# Designing a minibinder against AcuB from Clostridia

## The two chains and the site

Target, acetoin utilization protein AcuB, possibly one domain of it: MKVIYNIICGRNCLGFRGGLENMLVRDIMTKNVITASPNNTVLDALKIVKIHKIRHLPIVDGETLVGIVSDRDLRSVSPSILASMDIDILEKTLVKDIMIKDVITISPNESVEEAARLLYKHKIGCLPVIENDKLVGIVTDGDILYCFVEKYHIDADDVL

Binder, the 81-residue starting design and first incumbent: EEDFDEDFDRETLLRALAEMAEDNPLFRFFYRLFKAFFRKAGDFSERDLRIMWFAAQAFANNEYDEDDLRDFLERVRERQQ

Co-folded model of the target and the binder:
């Protein structure tokens, strides 16, 4: 089964009139963000991303965003070039030891255009959404594409 | 990285996507997506096209492949029913 990355689009994109040019991040972001702790093991985080079928996992300490990991980052801990799959290393490695700490984020009050620009500029697929120093959402390249297809009524059969 | 804010030209954009598709098959789906968008051309904004271009480029730069995009679009189709 192919994992569909964060198909939970912000519910407002289908009801919002006009094009994407007038939409804000808050209009398309996923609000119920799945997160992990920096003190979780890599194995814990792998289970979370598998169960919830997500590719990016924000890392919070309390309510504060402290990092982010991807499914790819987590899987890269095992296997290594010279070792078979090793459950012990996954259990001994903490998320804080591998997470990206300099996280590019965005405000819910920013435009969807700015979100798309940051995703492209920084070659990332996910922007945690921060308001008042708290993680309030997540927006992805897939979320933006989904909203575009829906708002312009593009027939999926014409692209497939 | 080229600045998309220069002159916009549908034909030039589609040609660029077709050329990118030679190196990355995912751009074949984006070529079709943009072409379908242009069939509705009288109603698009330049900012919307820029937004979609950046999102498509970001999608192609990440771990997604052609099958991931196909699965995404098939779920969109199911919701359109």

Every structure and every binding outcome described here is computed; none has been measured in a laboratory.

The target's site combines nonpolar surface with charge. I4, I7, I8, L145, F148, V149, I154 and V159 offer greasy contacts, while E21, E113, E150, D155, D157 and D158 supply negative charge. K2, R55, R72, R117 and K123 are the positive residues nearby. The binder meets this surface with three helices, called helix 2, helix 3 and helix 4, and the loops between them. Each design below is compared with the incumbent, the best design up to that point.

## Nonpolar contacts of helices 2, 3 and 4

It is M52L + F72D whose consequences for binding are reported here: binding is predicted to worsen. On helix 3, M52 touches the target's L145 and F148, and L52 keeps only F148. On helix 4, F72 lies against L145 and Y146. D72 instead meets K2 and I4, with a side-chain hydrogen bond to the backbone of I4. A likely reason is that a charged side chain replaces an aromatic one beside nonpolar surface, though the two substitutions are not separated. The starting design remains the incumbent.

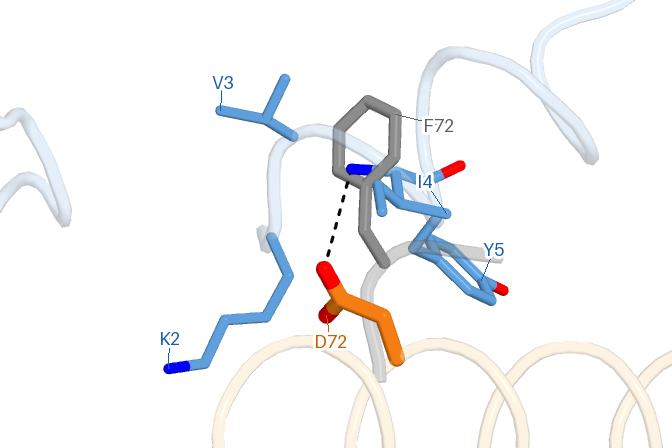
F72D near the target's K2, V3, I4 and Y5, with the old side chain in gray, the new one in orange and target residues in blue. Each close-up shows one of several predicted models, with close polar atoms joined by dashes; only those that persist from model to model count as bonds in the text.

Binding of the binder after F54R + A58V, both on helix 3, is predicted to be worse than that of the incumbent. F54 rests on the target's A116, R117 and Y120. R54 gains a salt bridge with E113 but keeps only R117 of those three, and R50 loses its own salt bridge with E113. V58 holds A58's contacts with L119 and D141 and adds Y120. Placing a positive charge near R117 probably costs something; the share due to A58V is unknown. The incumbent stands.

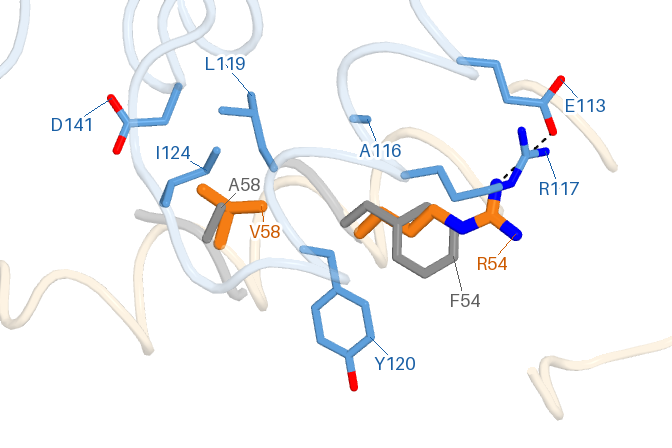
F54R and A58V beside the target's E113, A116, R117, L119, Y120, I124 and D141.

Carrying L33T + R77H, the binder is predicted to bind worse than the incumbent. L33, on helix 2, touches the target's I154 and V159; T33 retains V159 alone. R77, on helix 4, lies on A156 and forms a salt bridge with D157, whereas H77 only grazes both. Threonine is smaller and more polar than leucine, which may explain part of the loss, but the pair cannot be divided. Neither substitution is carried forward.

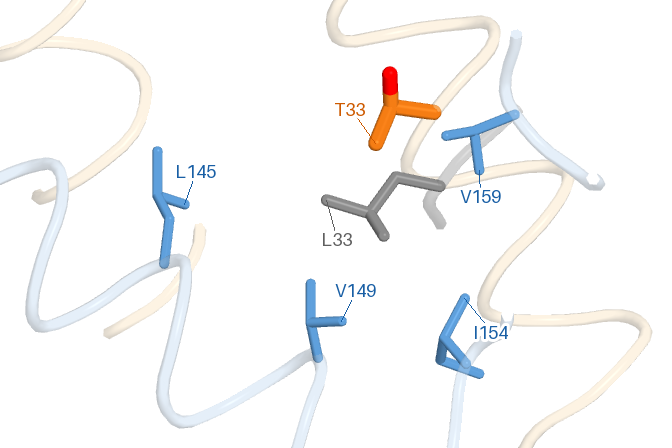
L33T near the target's L145, V149, I154 and V159.

It is F59L + R75A whose consequences for binding are reported here: binding is predicted to hold at about the same level. On helix 3, F59 contacts the target's D141, G142 and L145, and its backbone hydrogen-bonds to D141. L59 keeps D141 and L145 but loses G142 and that hydrogen bond. On helix 4, R75 touches only I4, and A75 has no steady contact. Leucine is still nonpolar, which may be enough here, and the binder's Y64 and F72 both pick up I4. With no gain, the incumbent is unchanged.

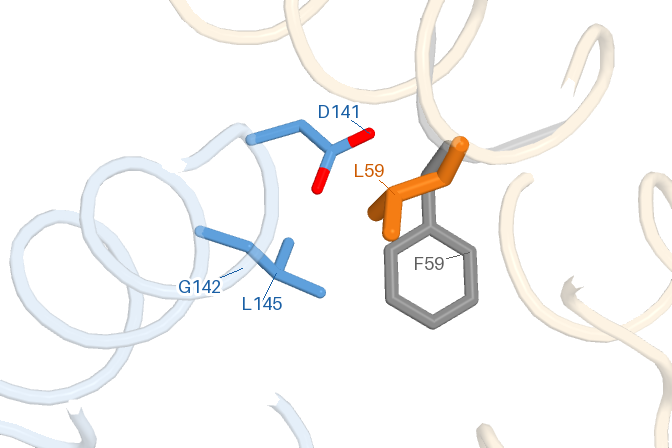
F59L near the target's D141, G142 and L145.

Binding of the binder after F54Y + A55L is predicted to be far better than that of the incumbent. Both positions are on helix 3. Y54 keeps F54's contacts with the target's A116, R117 and Y120 and adds E113. L55 keeps A55's contacts with I144 and L145 and adds D141. Nearby, I51 gains F148, while D48 loses L20 and its hydrogen bond to Y152. The larger nonpolar side chain at 55 plausibly covers more of the surface around I144 and L145, but nothing isolates it from F54Y. Both substitutions are carried forward, and this design becomes the incumbent.

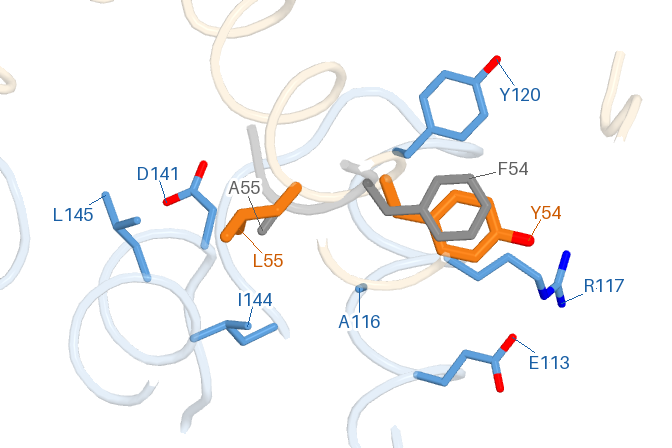
F54Y and A55L beside the target's E113, A116, R117, Y120, D141, I144 and L145.

## The two ends of helix 3 and the start of helix 4

Carrying R47A + N62Q, the binder is predicted to bind about as well as the incumbent. At the start of helix 3, R47 forms a salt bridge with the target's E113 and a side-chain hydrogen bond to the backbone of E21; A47 merely touches E21. At the other end, N62 hydrogen-bonds to D141 through its side chain and to R55 through its backbone. Q62 exchanges these for the backbone of K123 and contacts with I124 and G125. The contacts do not show why losing R47's charge pairing costs so little; the new glutamine contacts may compensate. The incumbent is kept.

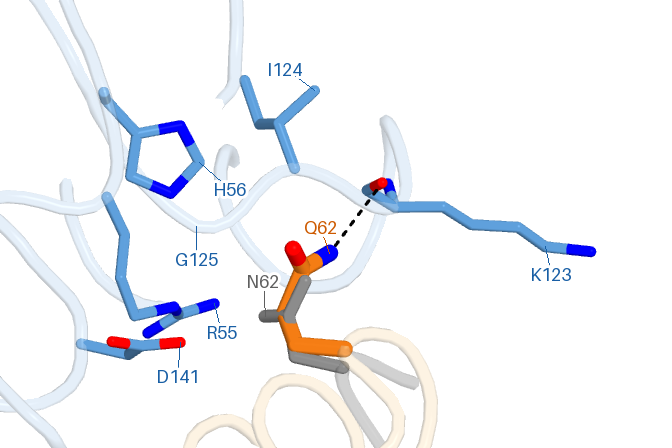
N62Q, paired with R47A, near the target's R55, H56, K123, I124, G125 and D141.

It is N62Q + D68E whose consequences for binding are reported here: binding is again predicted to hold at about the same level. Q62 makes the same new contacts with K123, I124 and G125 in place of those with R55 and D141. At the start of helix 4, D68 touches the target's K2, while E68 forms a salt bridge with R55. Glutamate preserves the negative charge near these positive residues, which fits the small effect. The incumbent does not change.

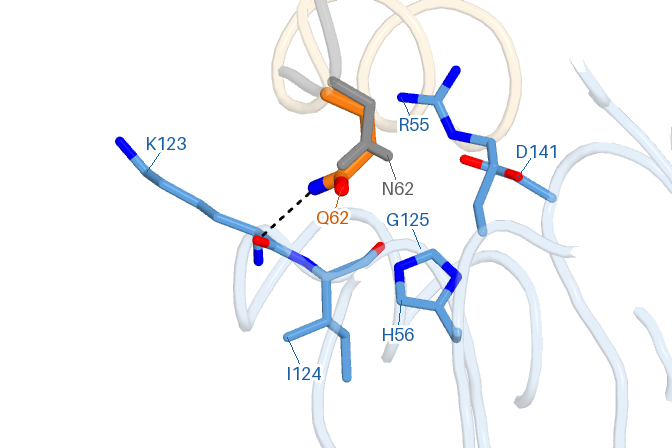
N62Q, paired with D68E, near the target's R55, H56, K123, I124, G125 and D141.

## Helix 2 and the far half of helix 4

Binding of the binder after F37M + R77N is predicted to be on par with that of the incumbent. On helix 2, F37 touches the target's F148, V149, Y152 and I154, and M37 gives up only V149. On helix 4, R77 now merely grazes D155, while N77 makes firmer contact with it. Methionine is also large and nonpolar, a likely reason that position 37 accepts it. Neither substitution is adopted.

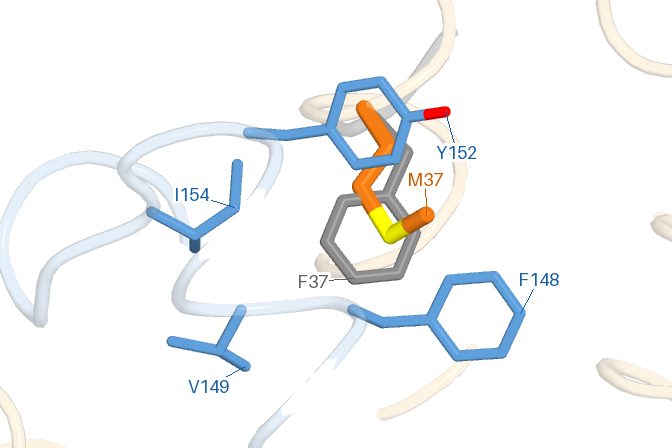
F37M near the target's F148, V149, Y152 and I154.

Carrying R39K + L73H, the binder is predicted to bind far worse than the incumbent. R39, on helix 2, barely reaches the target's D158, and K39 has no steady contact. L73, on helix 4, sits against V149, A156 and V159; H73 keeps only A156. The polar histidine is probably the larger problem, since it replaces a nonpolar side chain with much more contact to lose, but R39K is not tested alone. The incumbent stands.

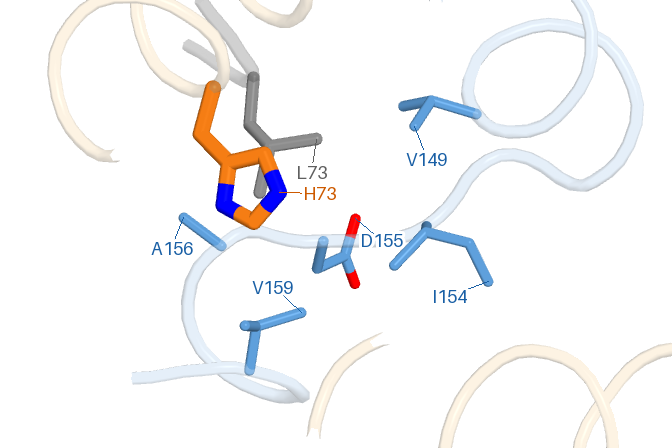
L73H near the target's V149, I154, D155, A156 and V159.

It is E2Y + R79K whose consequences for binding are reported here: binding is predicted to stay about the same. Position 2, in the loop near the binder's start, has no steady target contact with either residue. On helix 4, R79 grazes the target's I7 and I8, while K79 grazes I7 and Y146. With so little contact to alter, and the positive charge at 79 retained, a small effect is unsurprising. The incumbent is unchanged.

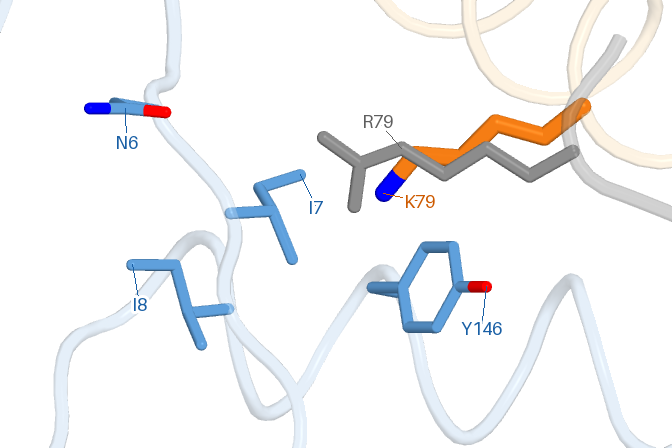
R79K near the target's N6, I7, I8 and Y146.

Binding of the binder after F37H + E63N is predicted to be worse than that of the incumbent. H37 touches the target's F148, Y152 and I154, the same three residues that M37 keeps. In the loop after helix 3, E63 hydrogen-bonds to K2 through its backbone; N63 loses this and only grazes R72. Contact partners at 37 therefore do not explain the result. Histidine's greater polarity may contribute, as may the change at 63. Both substitutions are dropped.

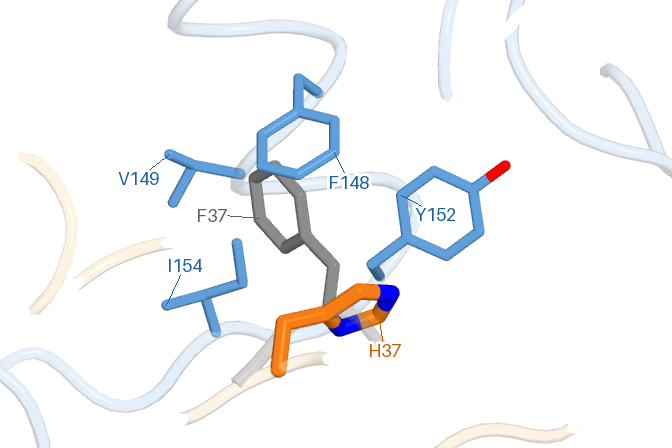
F37H near the target's F148, V149, Y152 and I154.

Carrying R77K + Q80R, both on helix 4, the binder is predicted to bind better than the incumbent. R77 barely touches the target's D155, whereas K77 lies against it and forms a salt bridge with D157. Q80 only grazes V149, E150 and H153. R80 forms a salt bridge with E150, contacts H153, and makes side-chain hydrogen bonds to the backbones of V149 and I154. Positive side chains suit this acidic stretch, a likely reason for the gain, though the two contributions remain joined. Both are carried forward in the new incumbent.

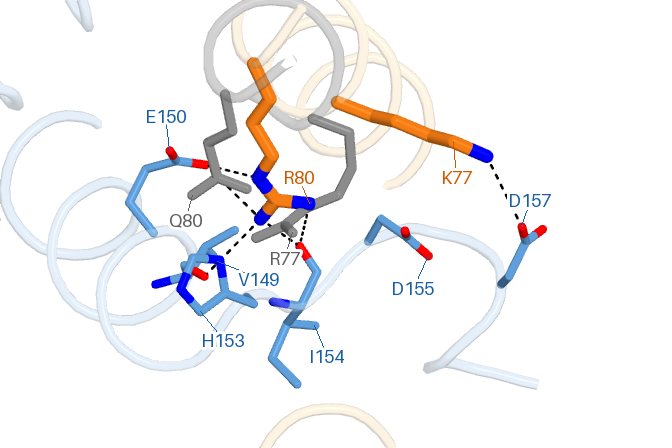
R77K and Q80R beside the target's V149, E150, H153, I154, D155 and D157.

## Helix 3, the loop after it, and helix 4

It is D48E + M52V whose consequences for binding are reported here: binding is predicted to worsen. Near the start of helix 3, D48 touches the target's G19 and E21, and its side chain hydrogen-bonds to the backbones of L20 and E21. E48 loses all of this, turning to F148 and a hydrogen bond with Y152. V52 still reaches F148, as M52 does. The longer acid at 48 may fit the 19–21 loop less well, but M52V could also contribute. The incumbent remains.

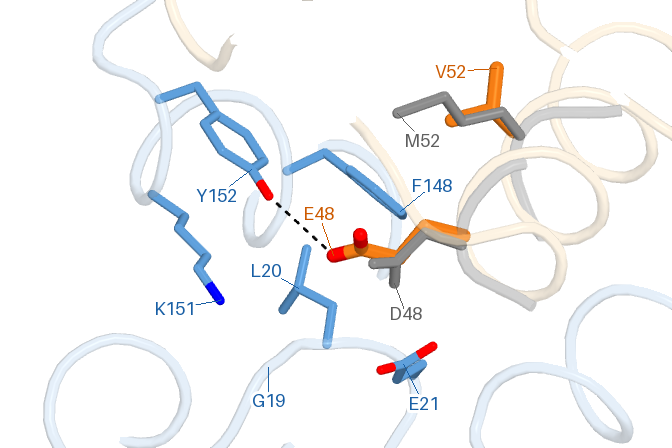
D48E and M52V near the target's G19, L20, E21, F148, K151 and Y152.

Binding of the binder after R50F + F72Q is predicted to be far worse than that of the incumbent. R50, on helix 3, lies against the target's E113, which F50 barely touches. F72, on helix 4, contacts I4, I7, L145 and Y146; Q72 has no steady contact. Y64 also loses I4 and its hydrogen bond to R55. Replacing an aromatic side chain with a polar one amid nonpolar contacts is a probable cause, but R50F is not separated from it. Neither substitution is kept.

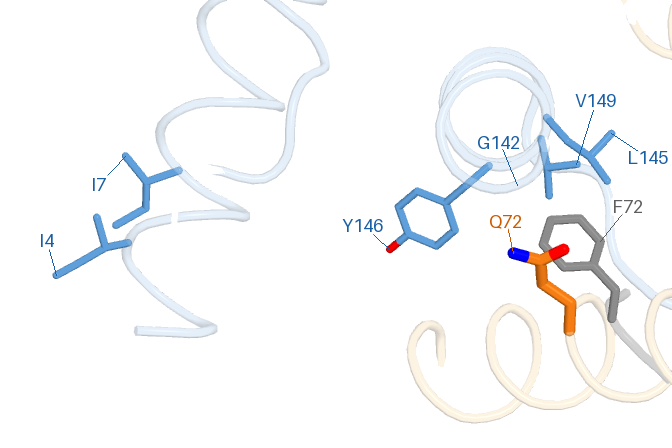
F72Q near the target's I4, I7, G142, L145, Y146 and V149.

Carrying Y64I + R80N, the binder is predicted to bind worse than the incumbent. Y64, in the loop after helix 3, touches the target's K2, I4 and R55 and hydrogen-bonds to R55; I64 reaches only V3. On helix 4, N80 keeps a hydrogen bond to E150 but loses R80's salt bridge there and its bonds to the backbones of V149 and I154. Losing the positive charge beside E150 likely matters, with an unknown share due to Y64I. The incumbent stays.

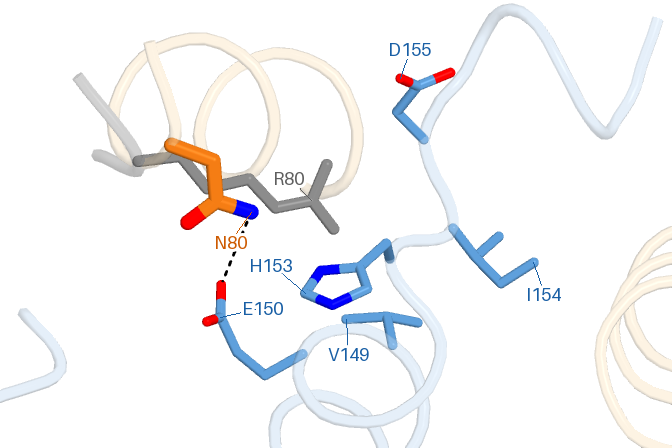
R80N near the target's V149, E150, H153, I154 and D155.

It is A58T + R79E whose consequences for binding are reported here: binding is predicted to hold at about the same level. On helix 3, T58 keeps A58's contact with the target's L119, adds D141, and trades packing against Y120 for a side-chain hydrogen bond to its backbone. On helix 4, E79 loses R79's hydrogen bond to the backbone of I7 and its contact with I8. The new contacts at 58 may offset that loss. The incumbent is retained.

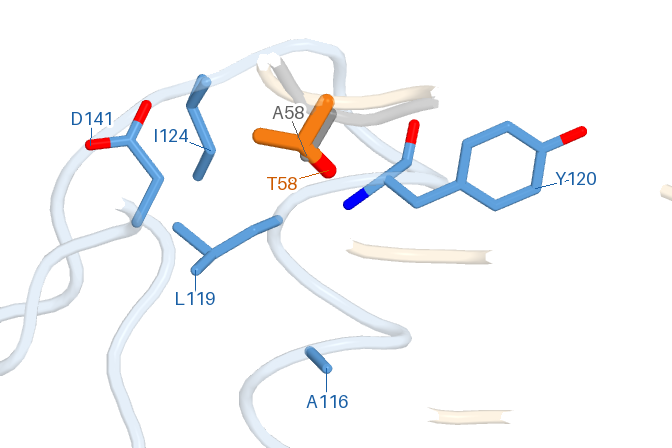
A58T near the target's A116, L119, Y120, I124 and D141.

## The best design

The overall best design carries F54Y + A55L and R77K + Q80R. It is predicted to bind far better than the starting design, and its modelled interface is confident.

Best design: EEDFDEDFDRETLLRALAEMAEDNPLFRFFYRLFKAFFRKAGDFSERDLRIMWYLAQAFANNEYDEDDLRDFLERVKERRQ

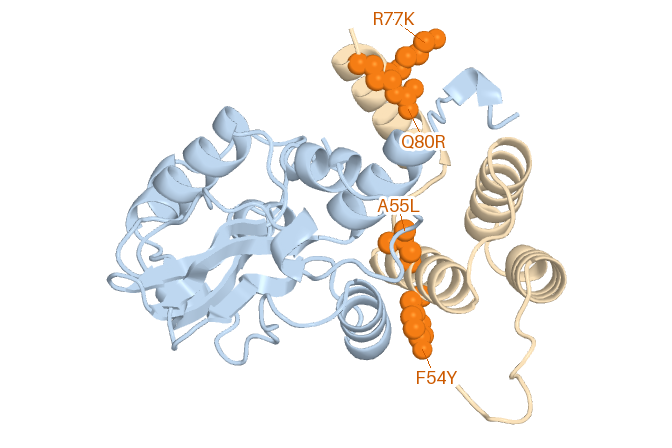
The whole final complex, with the target in pale blue, the binder in pale orange and the side chains that differ from the start as orange spheres.

## What this target wants from a binder

The predictions favor a nonpolar core spread over three helices. On helix 4, F72 and L73 meet I4, I7, L145, V149 and V159, and every polar replacement tried there accompanies a predicted loss. On helix 2, position 37 appears to need a large nonpolar side chain: methionine serves about as well as phenylalanine, while histidine comes with a loss. L33 is also best left alone. On helix 3, Y54 and L55 arrive together with the largest predicted gain, while arginine at 54 appears in a weaker design. M52 is worth keeping, since both replacements sit in weaker designs.

Around that core, charge should complement the target. K77 and R80 face D157 and E150, and the predictions favor them as a pair. D48 suits the 19–21 loop, and glutamate is a doubtful substitute. Y64 is best kept for its contacts with K2, I4 and R55.

Positions 2, 47, 59, 62, 68, 75 and 79 tolerate the substitutions tried, so they offer room for other needs. Position 58 accepts threonine, while valine is unresolved. What to avoid is polarity or charge within the nonpolar core, and positive charge crowded against R117. Because every design changes two residues at once, single substitutions at 54, 55, 72, 73, 77 and 80 would teach the most next.